Biochemist: What are we starting from? I have a bacterial acyl carrier protein as the target and a nanobody as the binder.

Target: MNNDVFEKVQAIIVEQFEKDPQEVTRDKLLVEDLELDSLDMFDFVCALEKEYDFHFEREMGSSVGTVGDIVEQLEQHLSK

Starting nanobody: QVQLVESGGGLVQAGGSLRLSCAASGFTSDNYFMAWYRQAPGKEREWVAAISRRRGRTRYADSVKGRFTISRDNAKNTVYLQMNSLKPEDTAVYYCNVNELVGGLTFEDYWGQGTQVTVSA

This is the structural model for those sequences.
């Protein structure tokens, strides 16, 4: 597993939501652990779509809870 | 079921002010945000402002910063858009929108019927 996608996702969370980099790990829940509210999550999705030039489909998003889940979804998209 | 009731639109002269209201009901959680969009004739609907239900975080489009203020009254489940220093280019149908986070990164959105704002020169 390379960390390029994780590092980009971590950086977005750190900068946009003023989180400590150390608290943004793959096992952290976006809502419950990182305390992102609905508008934060909406902004996060928009940032990801811009960064990776894709549109996030409903089916892809429904299984996501952790930072690691996001990274896995993005890695799958990039390997296509 | 989610219901959105908009009010406050009308005709106003340039430089004037209006306050839009949107009352929302029927949500199962507080994990949503409310937004205003607008659509002028012949243009795509554009986002104007948003405020989150939980923490009251706000966002504004560049075109309205410093002139429009979004606010909320959580006890009434109502959001307001105070529009000051109105310009003819603010003329549009203004729509209330709610985006509810329903799981993962998935949102369900709901729209009001719109309220006309007309700013005369």
């Amino acid at each position: 597993m390379n960390n390029d996608v994780f590092e980009k996702v971590q950086a977005i969370i750190v900068e946009q939501f003023e989180k400590d980099p150390q608290e943004v790990t793959r096992d952290k829940l976006l809502v419950e652990d990182l305390e992102l509210d609905s508008l934060d999550m909406f902004d996060f999705v928009c940032a990801l779509e811009k960064e990776y030039d894709f549109h996030f489909e409903r089916e892809m998003g429904s299984s996501v809870g952790t930072v690691g889940d996001i990274v896995e979804q993005l890695e799958q998209h990039l390997s296509k | 079921q989610v219901q959105l009731v908009e009010s406050g639109g009308g005709l106003v002269q340039a430089g004037g002010s209006l306050r839009l209201s949107c009352a929302a009901s029927g949500f199962t959680s507080d994990n949503y945000f409310m937004a205003w969009y607008r659509q002028a004739p012949g243009k795509e609907r554009e986002w104007v402002a948003a405020i989150s239900r939980r923490r009251g975080r706000t966002r504004y489009a560049d075109s309205v910063k410093g002139r429009f203020t979004i606010s909320r009254d959580n006890a009434k489940n109502t959001v307001y858009l105070q529009m000051n220093s109105l310009k003819p280019e603010d003329t549009a149908v203004y729509y209330c929108n709610v985006n509810e986070l329903v799981g993962g990164l998935t949102f369900e959105d709901y729209w009001g019927q719109g309220t006309q704002v007309t700013v005369s020169a």

Structural biologist: Every structure and outcome here is computed, so "better" reflects a predicted interface and never a measured affinity. Numbering is sequential along each chain, with no antibody scheme.

The nanobody's CDR1 and CDR2 sit around the target's helical Ser38, Leu39 and Phe42, with CDR2 arginines reaching the acidic Asp40 and Asp43. From CDR3, Leu101 and Phe107 lie against target Met41, while Leu105 occupies a hydrophobic pocket lined by target Met41, Val45, Phe56, Val64 and Ile70.

Biochemist: Take F33S/A50E. Binder Phe33 covers target Ser38, Leu39 and Phe42, and Ala50 touches Leu39. What happens?

Structural biologist: The prediction is essentially unchanged, so the parent stays. Ser33 loses the ring contacts but keeps the backbone hydrogen bond to Ser38, and Glu50 still meets Leu39. New contacts from binder Asn31 and Arg54 to target Asp37, and from Arg57 to Leu39, may compensate.

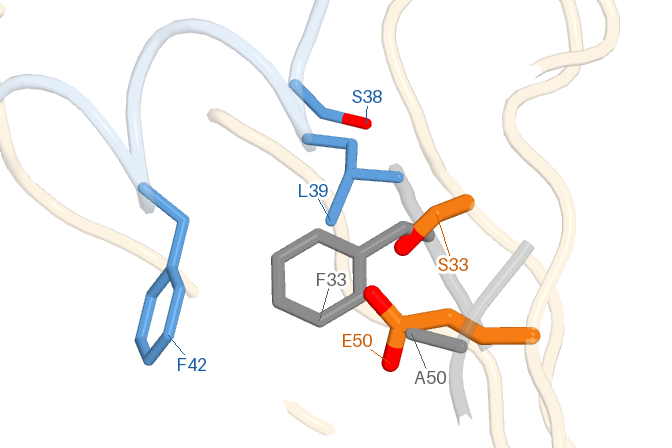
F33S/A50E near target Ser38, Leu39 and Phe42, with old side chains gray, new ones orange and target residues blue. Here and below, any dashes link polar atoms that lie close in one sampled model; some don't hold up in repeat predictions, and the text doesn't count them.

Biochemist: And T106Y/E108Q, in CDR3? Thr106 rests against target Arg58 and hydrogen-bonds to its backbone, while Glu108 only grazes it.

Structural biologist: It comes out level with the parent, which is retained. Tyr106 leans on Arg58 without the hydrogen bond, and Gln108 remains peripheral. The larger ring may make up for the lost bond.

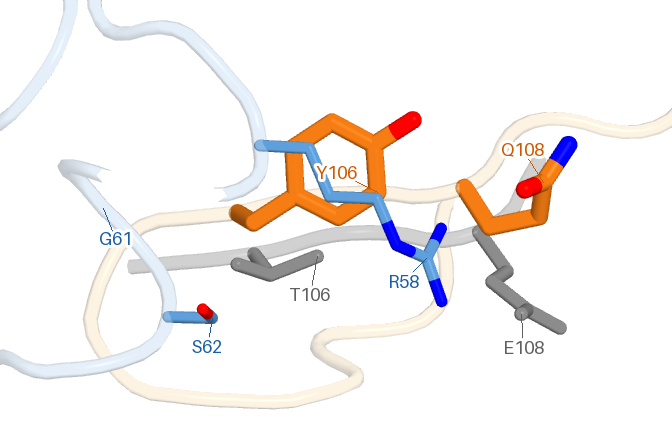
T106Y/E108Q beside target Arg58, Gly61 and Ser62.

Biochemist: What about F33S/F107L? Both binder rings touch target Ser38 and Phe42, with Phe33 also on Leu39 and Phe107 on Met41.

Structural biologist: That is a poorer predicted binder, with no reliable placement on the target. F33S was tolerated alongside A50E, so losing both rings around Phe42 may be the trouble, though F107L is not isolated.

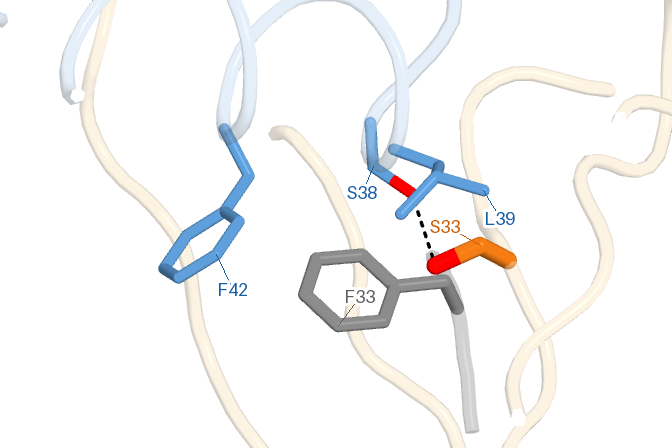
F33S with target Ser38, Leu39 and Phe42.

Biochemist: In N31S/L105H, binder Asn31 brushes target Asp37 and Ser38. Leu105 fills the pocket, and its backbone bonds to that of target Gly61.

Structural biologist: The variant falls behind in the prediction, and its pose is uncertain. A polar imidazole probably suits that greasy pocket badly, but N31S could contribute.

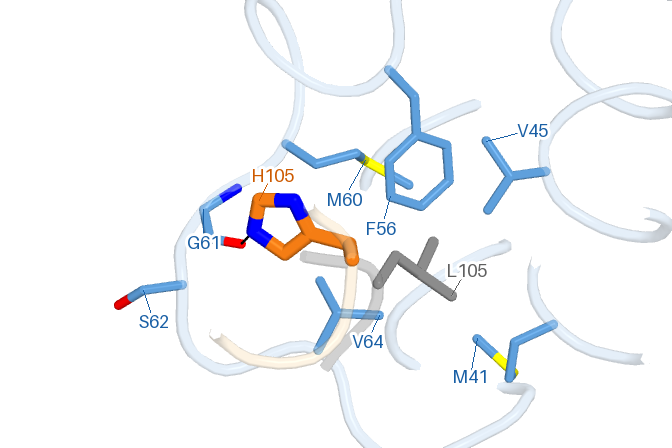
L105H among target Met41, Val45, Phe56, Gly61, Val64 and neighbors.

Biochemist: How does S52K fare? Ser52, in CDR2, hydrogen-bonds to target Asp37 and touches Leu39.

Structural biologist: It is a poorer predicted binder, and no trustworthy pose emerges. Lysine might seem a natural partner for Asp37, but I infer that a long side chain lacks room so close to the target.

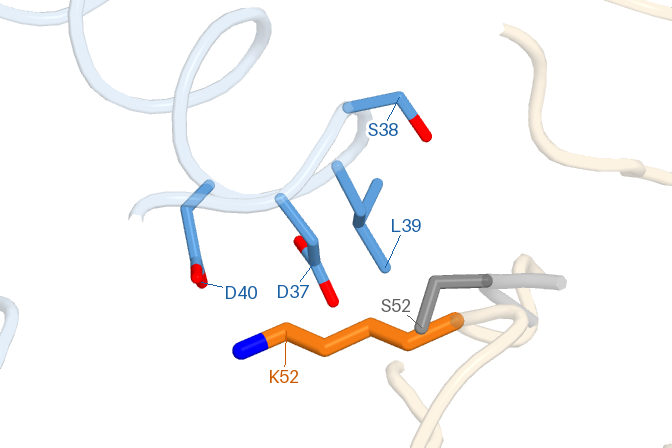
S52K laid onto the parent's pose, near target Asp37, Ser38, Leu39 and Asp40.

Biochemist: Then G103K/T106N. Binder Gly103 skims target Gly61 and Ser62, and Thr106 holds Arg58 as before.

Structural biologist: This comes out ahead in the prediction and becomes the parent. Lys103 lies against Ser62, while Asn106 keeps the bond to the Arg58 backbone and adds contact with Gly61. Fuller coverage of that helical stretch plausibly helps, whichever substitution matters more.

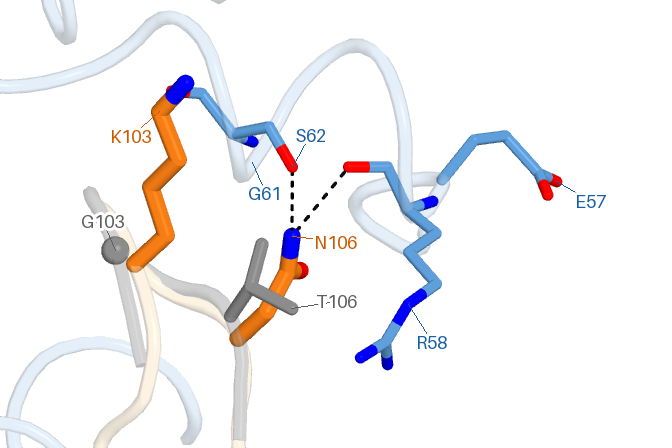
G103K/T106N against target Glu57, Arg58, Gly61 and Ser62.

Biochemist: What of F33P/R55Q/R59K/N106G? Binder Phe33 covers the Ser38 helix, Arg55 and Arg59 form salt bridges with target Asp40 and Asp43, and Asn106 holds Arg58.

Structural biologist: A far poorer predicted binder results, with no dependable pose. Proline lacks a backbone NH and could disturb the bond to Ser38, but all three CDRs change, so no single substitution can be blamed.

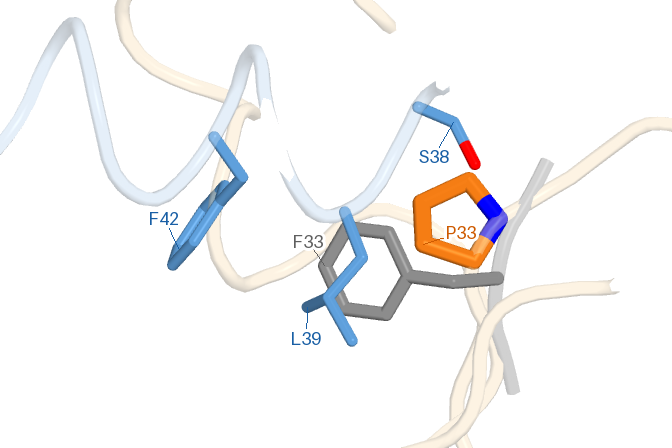
F33P laid onto the parent's pose, by target Ser38, Leu39 and Phe42.

Biochemist: And S52D, replacing the binder serine that hydrogen-bonds to target Asp37?

Structural biologist: The prediction puts it behind the parent. Asp52 touches Leu39 but sets its negative charge beside Asp37, and binder Ala50, Arg55 and Arg57 each lose contact with a target residue. Repulsion probably unsettles CDR2. Since lysine also failed, small and neutral looks preferable here.

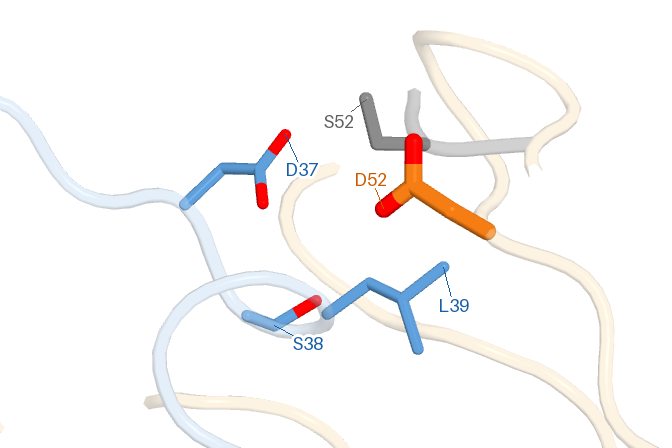
S52D next to target Asp37, Ser38 and Leu39.

Biochemist: Consider Y32S/S52Y. Binder Tyr32 bonds through its backbone to target Ser38, and Ser52 has its bond to Asp37.

Structural biologist: It lands far behind in the prediction, and its position cannot be trusted. A bulky tyrosine fits the idea that position 52 is cramped, although removing the Tyr32 ring might also alter CDR1.

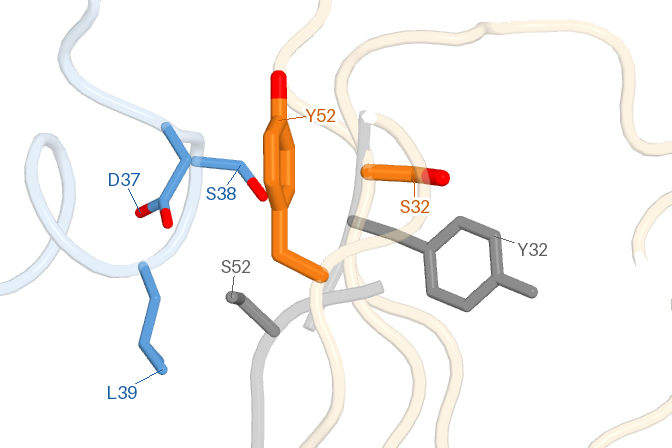
Y32S/S52Y near target Asp37, Ser38 and Leu39.

Biochemist: How about Y32Q/F33N/R55H/L105W? Binder Tyr32 and Phe33 hold target Ser38, Arg55 reaches Glu35, Asp37 and Asp40, and Leu105 sits in the pocket.

Structural biologist: This is a much poorer predicted binder, lacking a credible docking arrangement. Tryptophan may overfill the pocket, but CDR1 also loses its neighboring rings and CDR2 a charge, so the cause is unresolved.

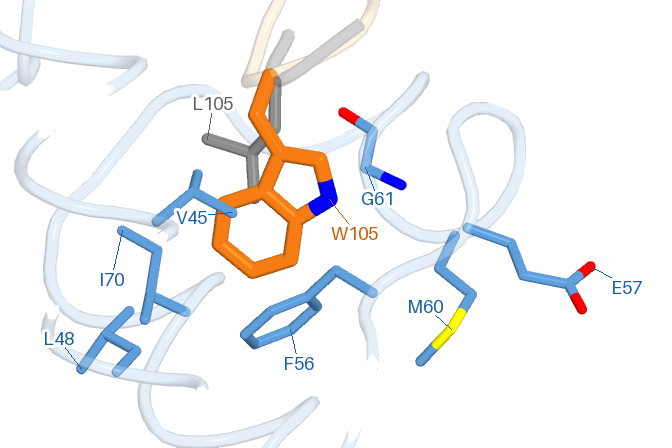
L105W with target Val45, Phe56, Gly61, Ile70 and neighbors.

Biochemist: What does A50V do? Binder Ala50 offers its methyl group to target Leu39.

Structural biologist: It gives a better predicted binder and is carried forward. Val50 meets the same leucine, probably more snugly. Binder Arg55 loses its bond to the target's Glu35 backbone, and Arg57 and Arg59 shed some packing, so those contacts appear dispensable.

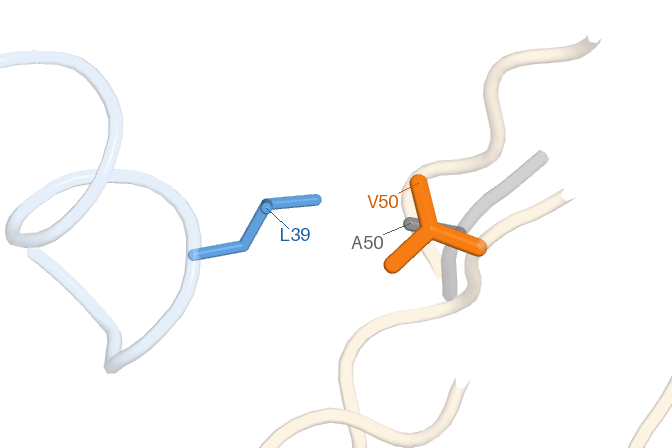
A50V against target Leu39.

Biochemist: Now V50I/R55S/L101I/F107L. Binder Val50 touches target Leu39, Arg55 pairs with Asp37 and Asp40, and Leu101 and Phe107 lie on Met41, the ring also reaching Ser38 and Phe42.

Structural biologist: The variant trails the parent by a wide margin in the prediction, with no settled pose. Even conservative hydrophobic swaps change shape, and together they may spoil the fit along this helix. F107L appears in another loss, which is suggestive without isolating it.

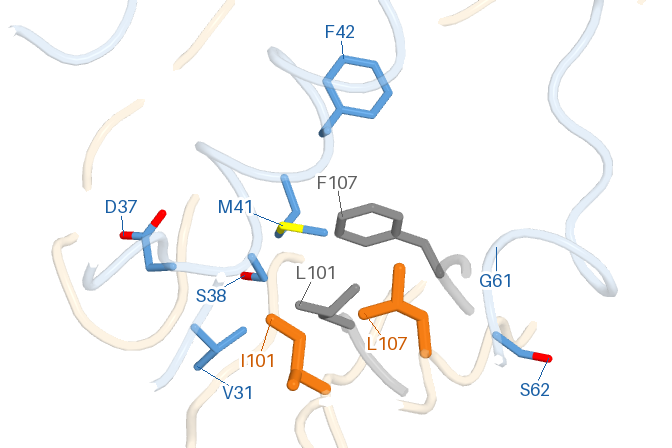
L101I/F107L near target Ser38, Met41, Phe42 and neighbors.

Biochemist: And L105I/D109E? Binder Leu105 contacts target Val45, Phe56, Gly61, Val64 and Ile70, while Asp109 has no lasting contact.

Structural biologist: It comes out ahead in the prediction and is the new parent. Ile105 keeps the backbone bond to Gly61 and picks up Met41, though Ile70 drops out in this model. Glu109 stays off the interface. Isoleucine's branching may suit the pocket, but the pair was not separated.

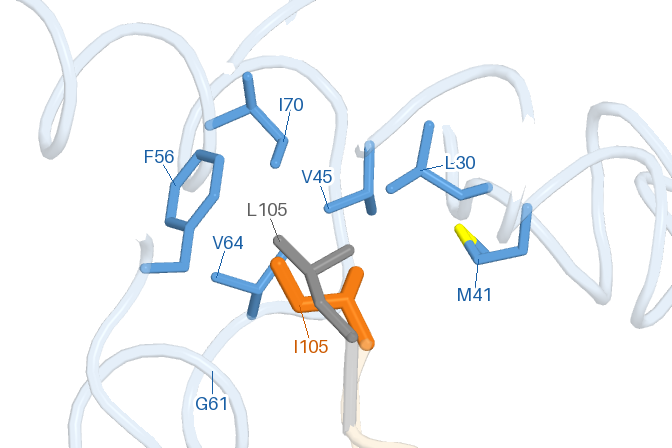
L105I among target Leu30, Met41, Val45, Phe56, Gly61, Val64 and Ile70.

Biochemist: What about R53Y/R55G/R57T/E108D? Binder Arg53 makes no consistent contact. Arg55 bridges to target Asp37 and Asp40, Arg57 to Asp40 and Asp43 while touching Leu39, and Glu108 to Arg58.

Structural biologist: That is a better predicted binder, and all four substitutions are kept. Tyr53 and Gly55 stay clear of the target, Thr57 touches Leu39, and Asp108 preserves the Arg58 salt bridge. The Arg55 and Arg57 bridges vanish, as do binder Asn31's contacts with Ser38 and Ser52's bond to Asp37. The contacts do not explain the gain, but those bridges are evidently not essential to the prediction.

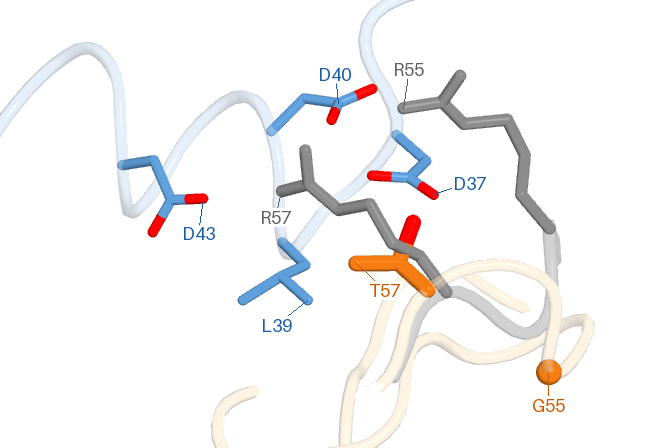
R55G/R57T near target Asp37, Leu39, Asp40 and Asp43.

Biochemist: Take G104D/F107M. Binder Gly104 passes lightly over target Gly61, Ser62 and Val64. Phe107 covers Ser38, Met41 and Phe42, and its backbone bonds to Arg58.

Structural biologist: The prediction drops it far behind. Met107 retains those partners, and Asp104 touches Val64 and bonds to its backbone. However, binder Ile105 loses its backbone bond to Gly61, and Asn106 its bond to Ser62. Replacing the flexible glycine may distort CDR3, and methionine may fit less well than a ring.

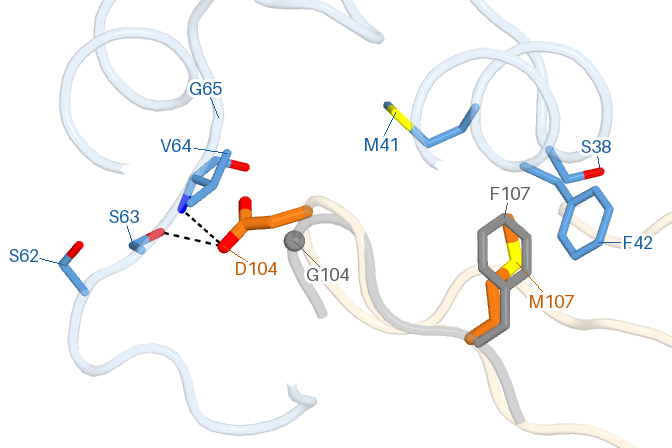
G104D/F107M with target Ser38, Met41, Phe42, Ser62, Val64 and neighbors.

Biochemist: And N99G? Asn99, at the base of CDR3, makes only glancing contact with target Phe42.

Structural biologist: It is a poorer predicted binder. Gly99 has no persistent contact, but so small a loss hardly explains the result. Perhaps asparagine supports the loop's shape and glycine loosens it.

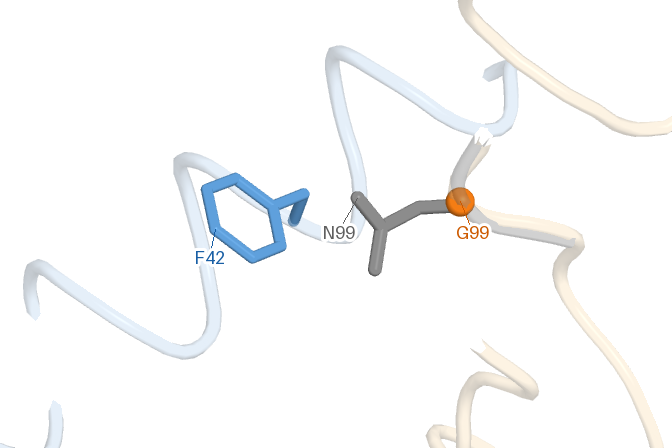
N99G beside target Phe42.

Biochemist: What happens with Y53R/N99G/K103G/D108E? Binder Tyr53 is off the interface, Asn99 grazes target Phe42, Lys103 rests on Ser62 and Asp108 pairs with Arg58.

Structural biologist: It comes out well behind in the prediction, so the parent stands. Arg53 and Gly99 do not engage the target, and Glu108 keeps the salt bridge. Gly103 only skims Gly61 and Ser62, and binder Asn106 loses its bond to Ser62. N99G hurts alone, and another glycine may slacken CDR3 further, though the other substitutions could share responsibility.

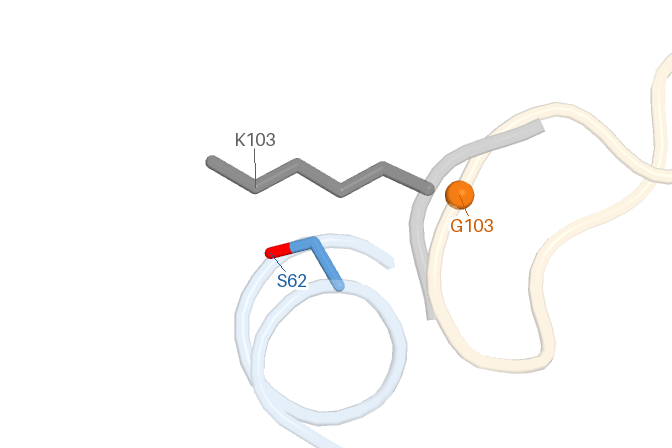
K103G next to target Ser62.

Biochemist: Which design is best overall?

Structural biologist: The one carrying A50V/R53Y/R55G/R57T/G103K/L105I/T106N/E108D/D109E. It is a far better predicted binder than the start, with a confidently modelled interface.

Final nanobody: QVQLVESGGGLVQAGGSLRLSCAASGFTSDNYFMAWYRQAPGKEREWVAVISYRGGTTRYADSVKGRFTISRDNAKNTVYLQMNSLKPEDTAVYYCNVNELVKGINFDEYWGQGTQVTVSA

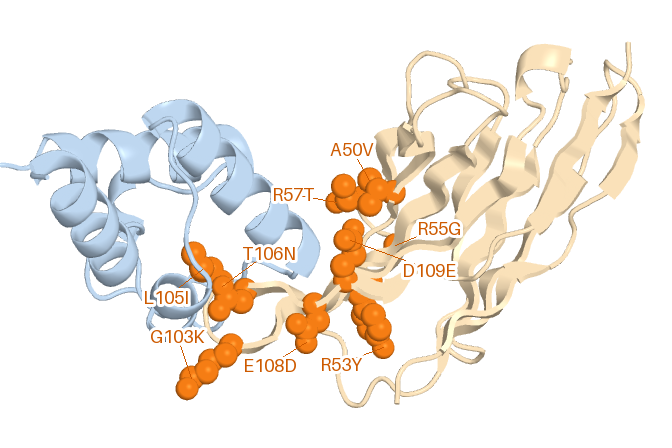
The final complex, with the target pale blue, the binder pale orange and side chains that differ from the start as orange spheres.

Biochemist: So what does this target want from a binder?

Structural biologist: The predictions favor hydrophobic cover on its Ser38 helix and in the neighboring pocket. Binder Phe33, Val50, Ser52 and Thr57 surround target Leu39, while Leu101 and Phe107 cover Met41. Position 50 does well with valine, 52 with a small neutral residue and 107 with its aromatic ring. The pocket suits a branched aliphatic side chain at 105, here isoleucine, with its backbone bonded to target Gly61.

Around that core, the favored design has Tyr32's backbone bonded to target Ser38, Lys103 and Asn106 against Ser62, and salt bridges from Arg59 to target Asp43 and from Asp108 to target Arg58. Further CDR2 arginines seem unnecessary despite the acidic surface.

The predictions argue most directly against a charge at binder position 52 and glycine at 99. Less certainly, because the substitutions came in combinations, they disfavor bulk at 52, aromatic or polar rings at 105, replacing Gly104 and giving up Phe107.